The target was a bacterial winged helix-turn-helix domain-containing protein.

Target sequence: MSYAEFKSAIQHHLRKNRQGATWVELREALALPYDRACPEWTRRLEEEIGLVRRKGSGRALVWVLSSSSAAPSRAPQT

Starting nanobody, numbered sequentially along its chain: EVQLVESGGGLVQAGGSLRLSCVASGITLADSANAWYRQPPGNERDWVATISRTLLLYADSVKGRFTVSRDNAKNTLYLQMNSLEPEDTATYYCWDVKARIWGQGTLVTVSS

Backbone model:
Amino acid sequence: MSYAEFKSAIQHHLRKNRQGATWVELREALALPYDRACPEWTRRLEEEIGLVRRKGSGRALVWVLSSSSAAPSRAPQT
Amino acid sequence: EVQLVESGGGLVQAGGSLRLSCVASGITLADSANAWYRQPPGNERDWVATISRTLLLYADSVKGRFTVSRDNAKNTLYLQMNSLEPEDTATYYCWDVKARIWGQGTLVTVSS
Repeated sequence: MSYAEFKSAIQHHLRKNRQGATWVELREALALPYDRACPEWTRRLEEEIGLVRRKGSGRALVWVLSSSSAAPSRAPQT
Repeated sequence: EVQLVESGGGLVQAGGSLRLSCVASGITLADSANAWYRQPPGNERDWVATISRTLLLYADSVKGRFTVSRDNAKNTLYLQMNSLEPEDTATYYCWDVKARIWGQGTLVTVSS
């Protein structure tokens, strides 16, 4: 999978799932074989699409597309 | 025992078609997301297509030529490959993300 394909898939998924997703949830949604996200690609997403990885209720960071510095949302609300 | 078994590979001329199958046992494909990957000779395994209950994605290089599908009653993943090019020559693998397993692969050779 190219970075462009990965970026498009992640962005599309997180736009549909505004509450966010963990890496495991993203990996499962996209059928990716990687145990961990590539650090270089994760950094590029943070710069290019406003990806933020925040602590949620569990151990894993929650990936969200952020337009705000507010606390992470836990429910599907506007 | 959890297993994925690919079949349908072979030698085909450029412009031809092949249909690959991946039969699952010990897991239910419908409960997971599945993908086709391919490994060209001397190269790394690369993503081809993904299917789940809610998602169909294709690599840019195969869009419009390849179609991934599932038959949940047969617990089988398919890849219909049309307009094959020599660049499609690779070992094709199916992947189940929930079980985190690969099949053994099936070789596709496209001659010019």

All structures here were computed, and each verdict rests on a predicted interface, not on a measured affinity.

## Round 1: T50→A + L55→W

Both swaps lay in the binder's CDR2, where T50 packed against target L30 and hydrogen-bonded to its backbone, and L55 grazed target A29 and L30. Predicted binding was far weaker, so the starting design remained the parent, the best design so far and the basis for further swaps. The variant could not be placed reliably on the target. Losing the threonine hydroxyl may have been responsible, but so may the bulk of tryptophan.

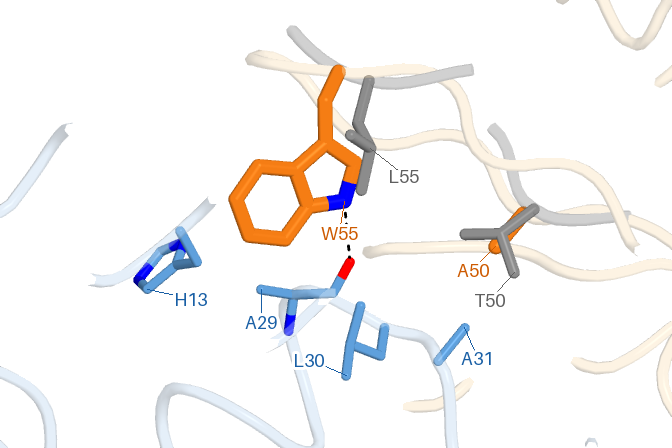
T50→A + L55→W, with old side chains gray, new ones orange, and target H13, A29, L30 and A31 blue. Throughout, dashed lines are the polar contacts of just the one model drawn; a bond that most other predictions lack is treated as absent in the text.

## Round 2: A35→K

A35, in the binder's CDR1, lightly touched target A31. Lysine made this a much poorer predicted binder, with no dependable binding pose. A long, charged side chain probably could not fit where a methyl group had sufficed.

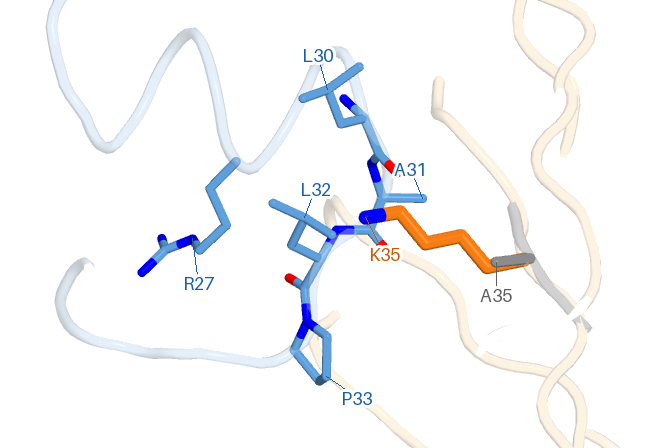
A35→K laid onto the parent's pose, with target R27, L30, A31, L32 and P33.

## Round 3: N34→S

The neighbouring binder residue, N34, also just reached target A31. With serine, the modelled interface deteriorated. The light contact survived, but binder W95 lost its hydrogen bond to the target A31 backbone and its packing against target L32. This suggested that N34 supported other interface residues indirectly.

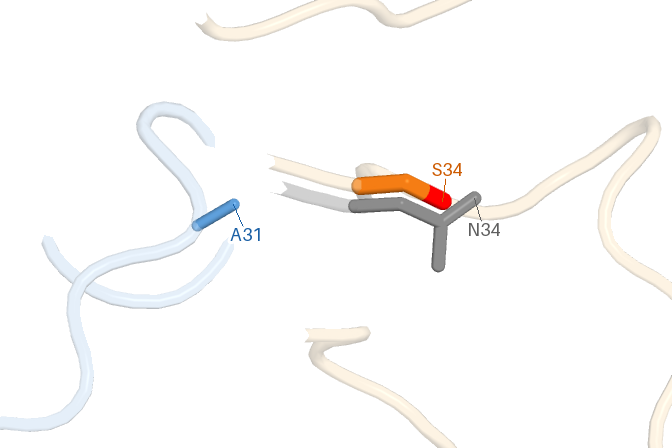
N34→S beside target A31.

## Round 4: N34→Q

This swap kept the amide of binder N34, near target A31, on a side chain one carbon longer. Predicted affinity was lower. Glutamine still brushed A31, but binder Y37 lost its hydrogen bond to that residue's backbone, and binder W95 again lost its packing against target L32. Since shorter and longer replacements both disturbed other contacts, asparagine's particular geometry seemed to matter.

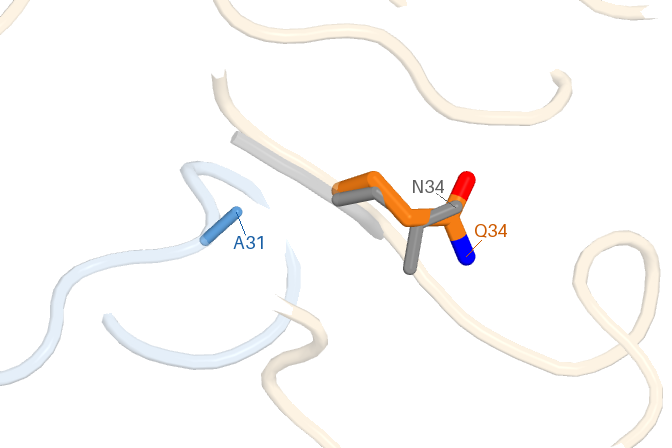
N34→Q beside target A31.

## Round 5: L57→V

In the binder's CDR2, L57 made glancing contact with target A9 and L30. Valine was predicted to weaken binding. It kept no consistent contact with the target, probably because it was too short to reach these nonpolar side chains.

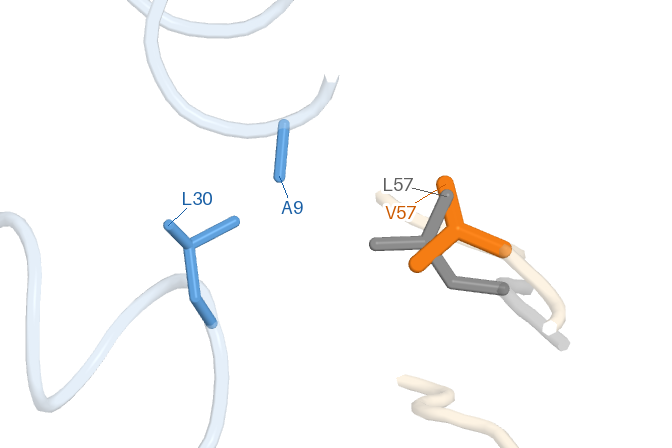
L57→V with target A9 and L30.

## Round 6: T50→Q + L55→F

Binder T50 held target L30 through packing and a hydrogen bond, while binder L55 skimmed target A29 and L30. The modelled interface deteriorated sharply with glutamine and phenylalanine. No credible pose emerged. Glutamine can form hydrogen bonds, but its length may have misplaced the polar group; the new aromatic ring was another possible cause.

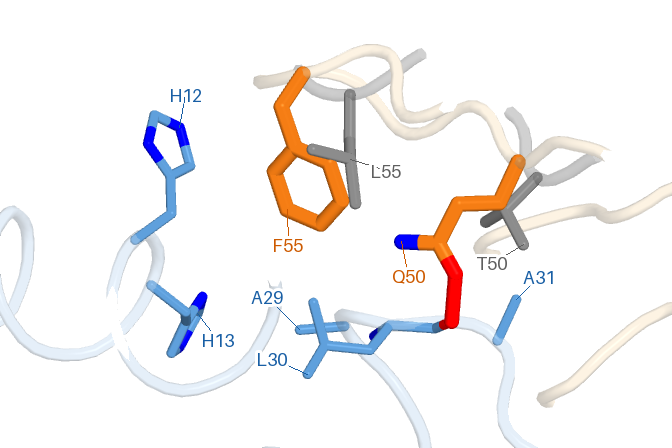
T50→Q + L55→F with target H12, H13, A29, L30 and A31.

## Round 7: L57→V + W95→V + R100→Q

The valine swap at binder L57, near target A9 and L30, returned with two CDR3 swaps. W95 had packed against target A31, L32 and P33 and hydrogen-bonded to the A31 backbone. R100 had formed a salt bridge with target D35, close to the like-charged target R27.

Predicted affinity was far lower, and the binder's position became uncertain. L57→V alone had cost less, so removing the indole ring, the salt bridge or both probably added to the damage.

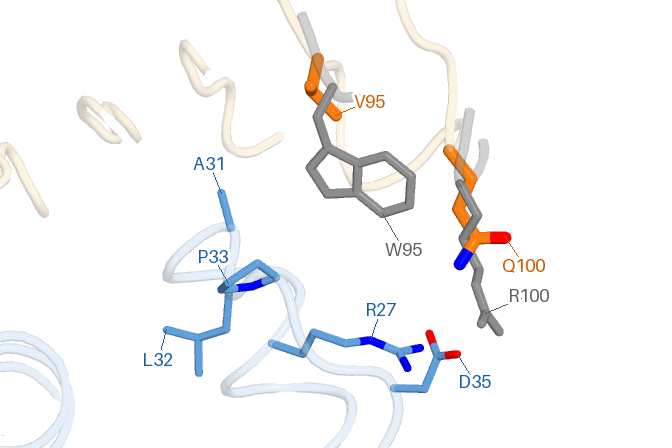
W95→V + R100→Q with target R27, A31, L32, P33 and D35.

## Round 8: T54→D + A59→G

In the binder's CDR2, T54 had no lasting target contact and A59 only grazed target E5. The variant was a better predicted binder and became the parent. D54 now lightly touched target K16, while G59 still grazed E5. Attraction between aspartate and lysine may have helped, although no salt bridge appeared and neither swap was tested alone.

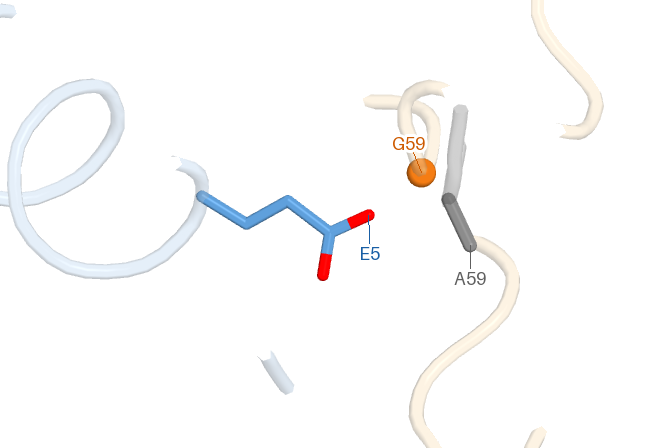
A59→G beside target E5.

## Round 9: A33→M + N34→S

Binder A33, in CDR1, packed against target A31, which binder N34 also brushed. Together the swaps were predicted to weaken binding greatly, leaving no reliable pose. Serine alone had been less harmful in the earlier parent, so methionine probably added crowding at a close-fitting spot.

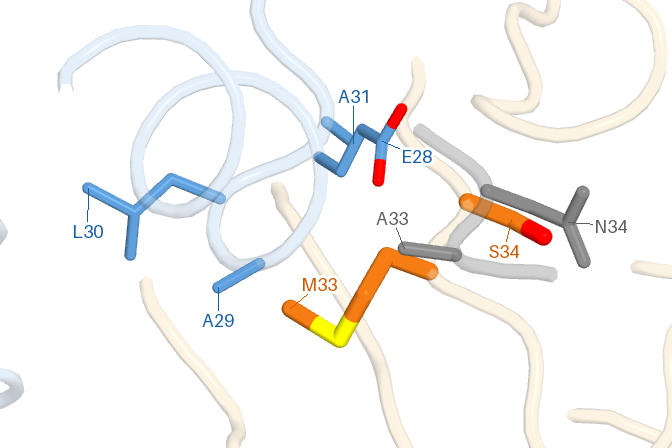
A33→M + N34→S with target E28, A29, L30 and A31.

## Round 10: A33→P + D54→N

Binder A33 rested against target A31, and binder D54 just reached target K16. Predicted binding was weaker after the swaps. Proline packed against target A29 instead, while asparagine kept the faint K16 contact. Either proline's constraint on the backbone or the loss of negative charge near lysine could have explained the decline.

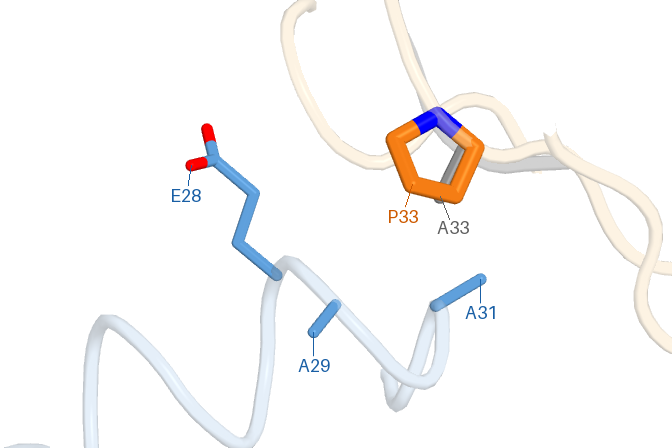
A33→P with target E28, A29 and A31.

## Round 11: A30→S + S52→G + L56→T

Binder A30 in CDR1 and L56 in CDR2 had no persistent target contacts, and S52 in CDR2 merely skimmed target A29. The modelled interface improved, and all three swaps passed into the new parent. None of the new residues consistently touched the target, so direct contacts did not explain the gain.

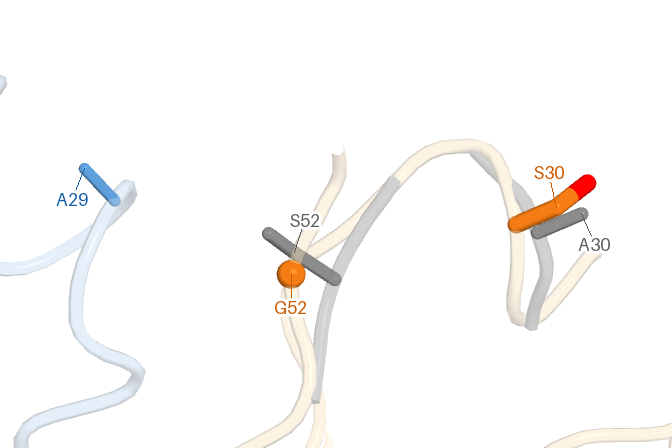
A30→S + S52→G with target A29.

## Round 12: D54→Y + R100→G

In this parent, the backbone of binder D54 hydrogen-bonded to target K16, and binder R100 paired with target D35 near target R27. The swaps gave a poorer predicted binder. Neither tyrosine nor glycine maintained a target contact. Any relief from repulsion between the arginines was apparently outweighed by the lost interactions, though the cost could not be assigned to one swap.

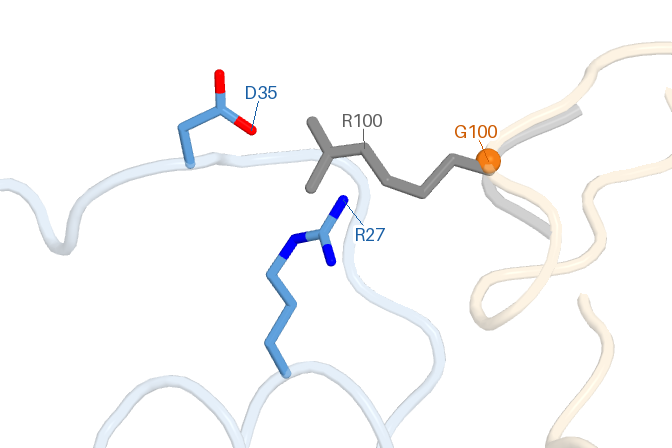
R100→G with target R27 and D35.

## Round 13: T50→S + G59→E

Binder T50 still packed against target L30 and bonded to its backbone, while binder G59 lay at the edge of target E5. Predicted affinity was much lower, and no trustworthy pose was found. Serine kept a hydroxyl but lacked threonine's methyl group, which may have been needed for packing. Glutamate might equally have been repelled by target E5.

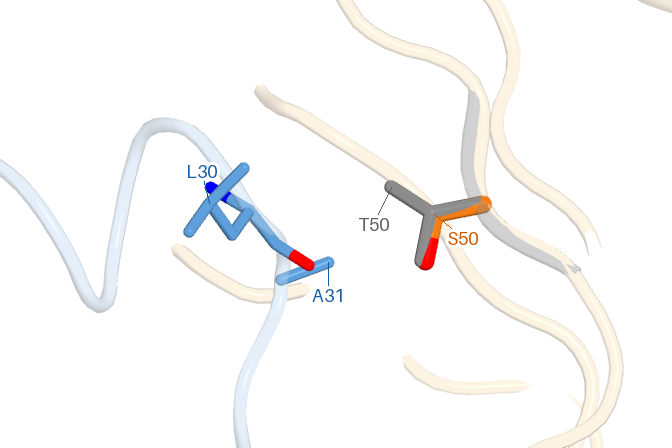
T50→S laid onto the parent's pose, with target L30 and A31.

## Round 14: L55→I

Binder L55 made marginal contacts with target H13, A29 and L30. Predicted binding was essentially unchanged by isoleucine, and the parent kept leucine. The new side chain packed against target H12, apparently trading one modest set of contacts for another of similar worth.

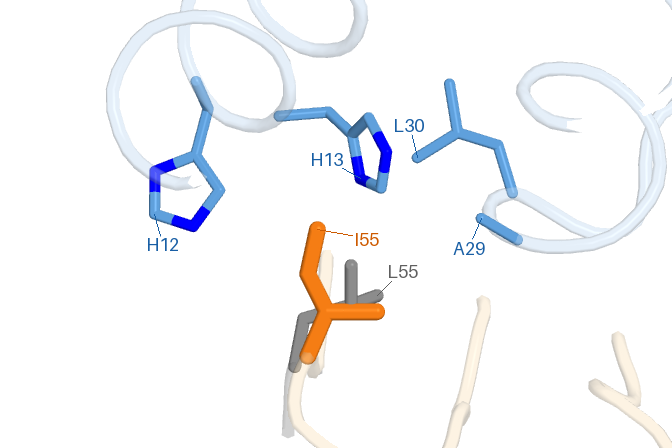
L55→I with target H12, H13, A29 and L30.

## Round 15: V97→T

V97, in the binder's CDR3, packed against target R27, E28 and A31. Threonine left predicted affinity about the same and was not carried forward. It retained the packing against E28 and A31 but not R27, and binder R100 gained a hydrogen bond to the target P33 backbone. The gain and loss may have cancelled.

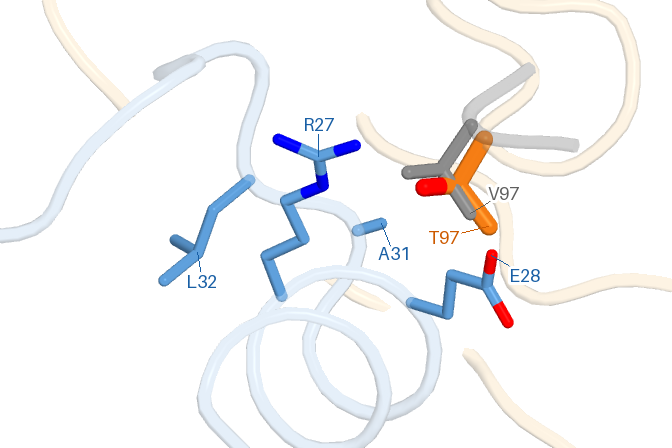
V97→T with target R27, E28, A31 and L32.

## Round 16: V97→S

The same binder valine, lying against target R27, E28 and A31, was replaced by serine. Predicted binding was stronger, and the swap was kept. S97 packed against E28 and A31 and hydrogen-bonded to the E28 backbone. Elsewhere, binder A33 gained packing against target A29, binder L57 packed against target H12, and binder R100 bonded to the target P33 backbone.

Threonine had also produced that last bond without a net benefit. The likelier explanation was therefore that the smaller, unbranched serine could orient its hydroxyl toward the target backbone and let the surfaces settle closer together.

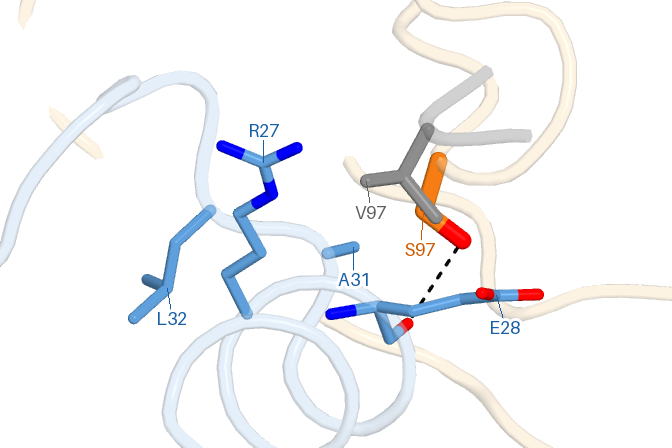
V97→S with target R27, E28, A31 and L32.

## The resulting design and the target's preferences

The best design came from round 16 and carried A30→S + S52→G + T54→D + L56→T + A59→G + V97→S. It was a far better predicted binder than the starting nanobody, with a confidently modelled interface.

Final sequence: EVQLVESGGGLVQAGGSLRLSCVASGITLSDSANAWYRQPPGNERDWVATIGRDLTLYGDSVKGRFTVSRDNAKNTLYLQMNSLEPEDTATYYCWDSKARIWGQGTLVTVSS

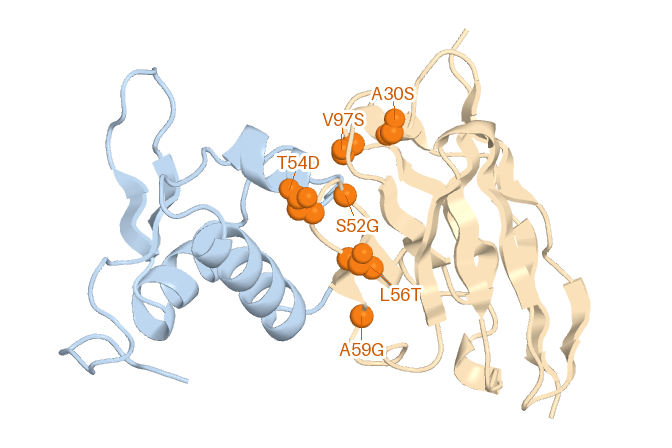
The final complex, with the target pale blue, the binder pale orange, and side chains that differ from the start as orange spheres.

The predictions favored a binder that combined close packing with hydrogen bonds to the target backbone from E28 to P33. Small hydroxyl-bearing residues, binder S97 and T50, bonded to target E28 and L30 respectively. The aromatic binder residues Y37 and W95 bonded to target A31 and, with binder W102, packed around target P33.

Around this core, the favored design paired a positive binder R100 with target D35, placed an acidic binder D54 near target K16, and used the reach of binder L57 to meet target A9 and H12. Binder framework residues D46, W47 and D60 contacted the target's M1 and E5 region, but like Y37 and W102 they were never varied.

The predictions also favored keeping binder positions 33 and 35 small and retaining N34, while position 55 accepted leucine or isoleucine. Single swaps argued against lysine at 35, serine or glutamine at 34, and valine at 57. Combined swaps argued, less specifically, against replacing T50, W95 or R100, and against methionine or proline at 33, an aromatic ring at 55, or an acid at 59 beside target E5.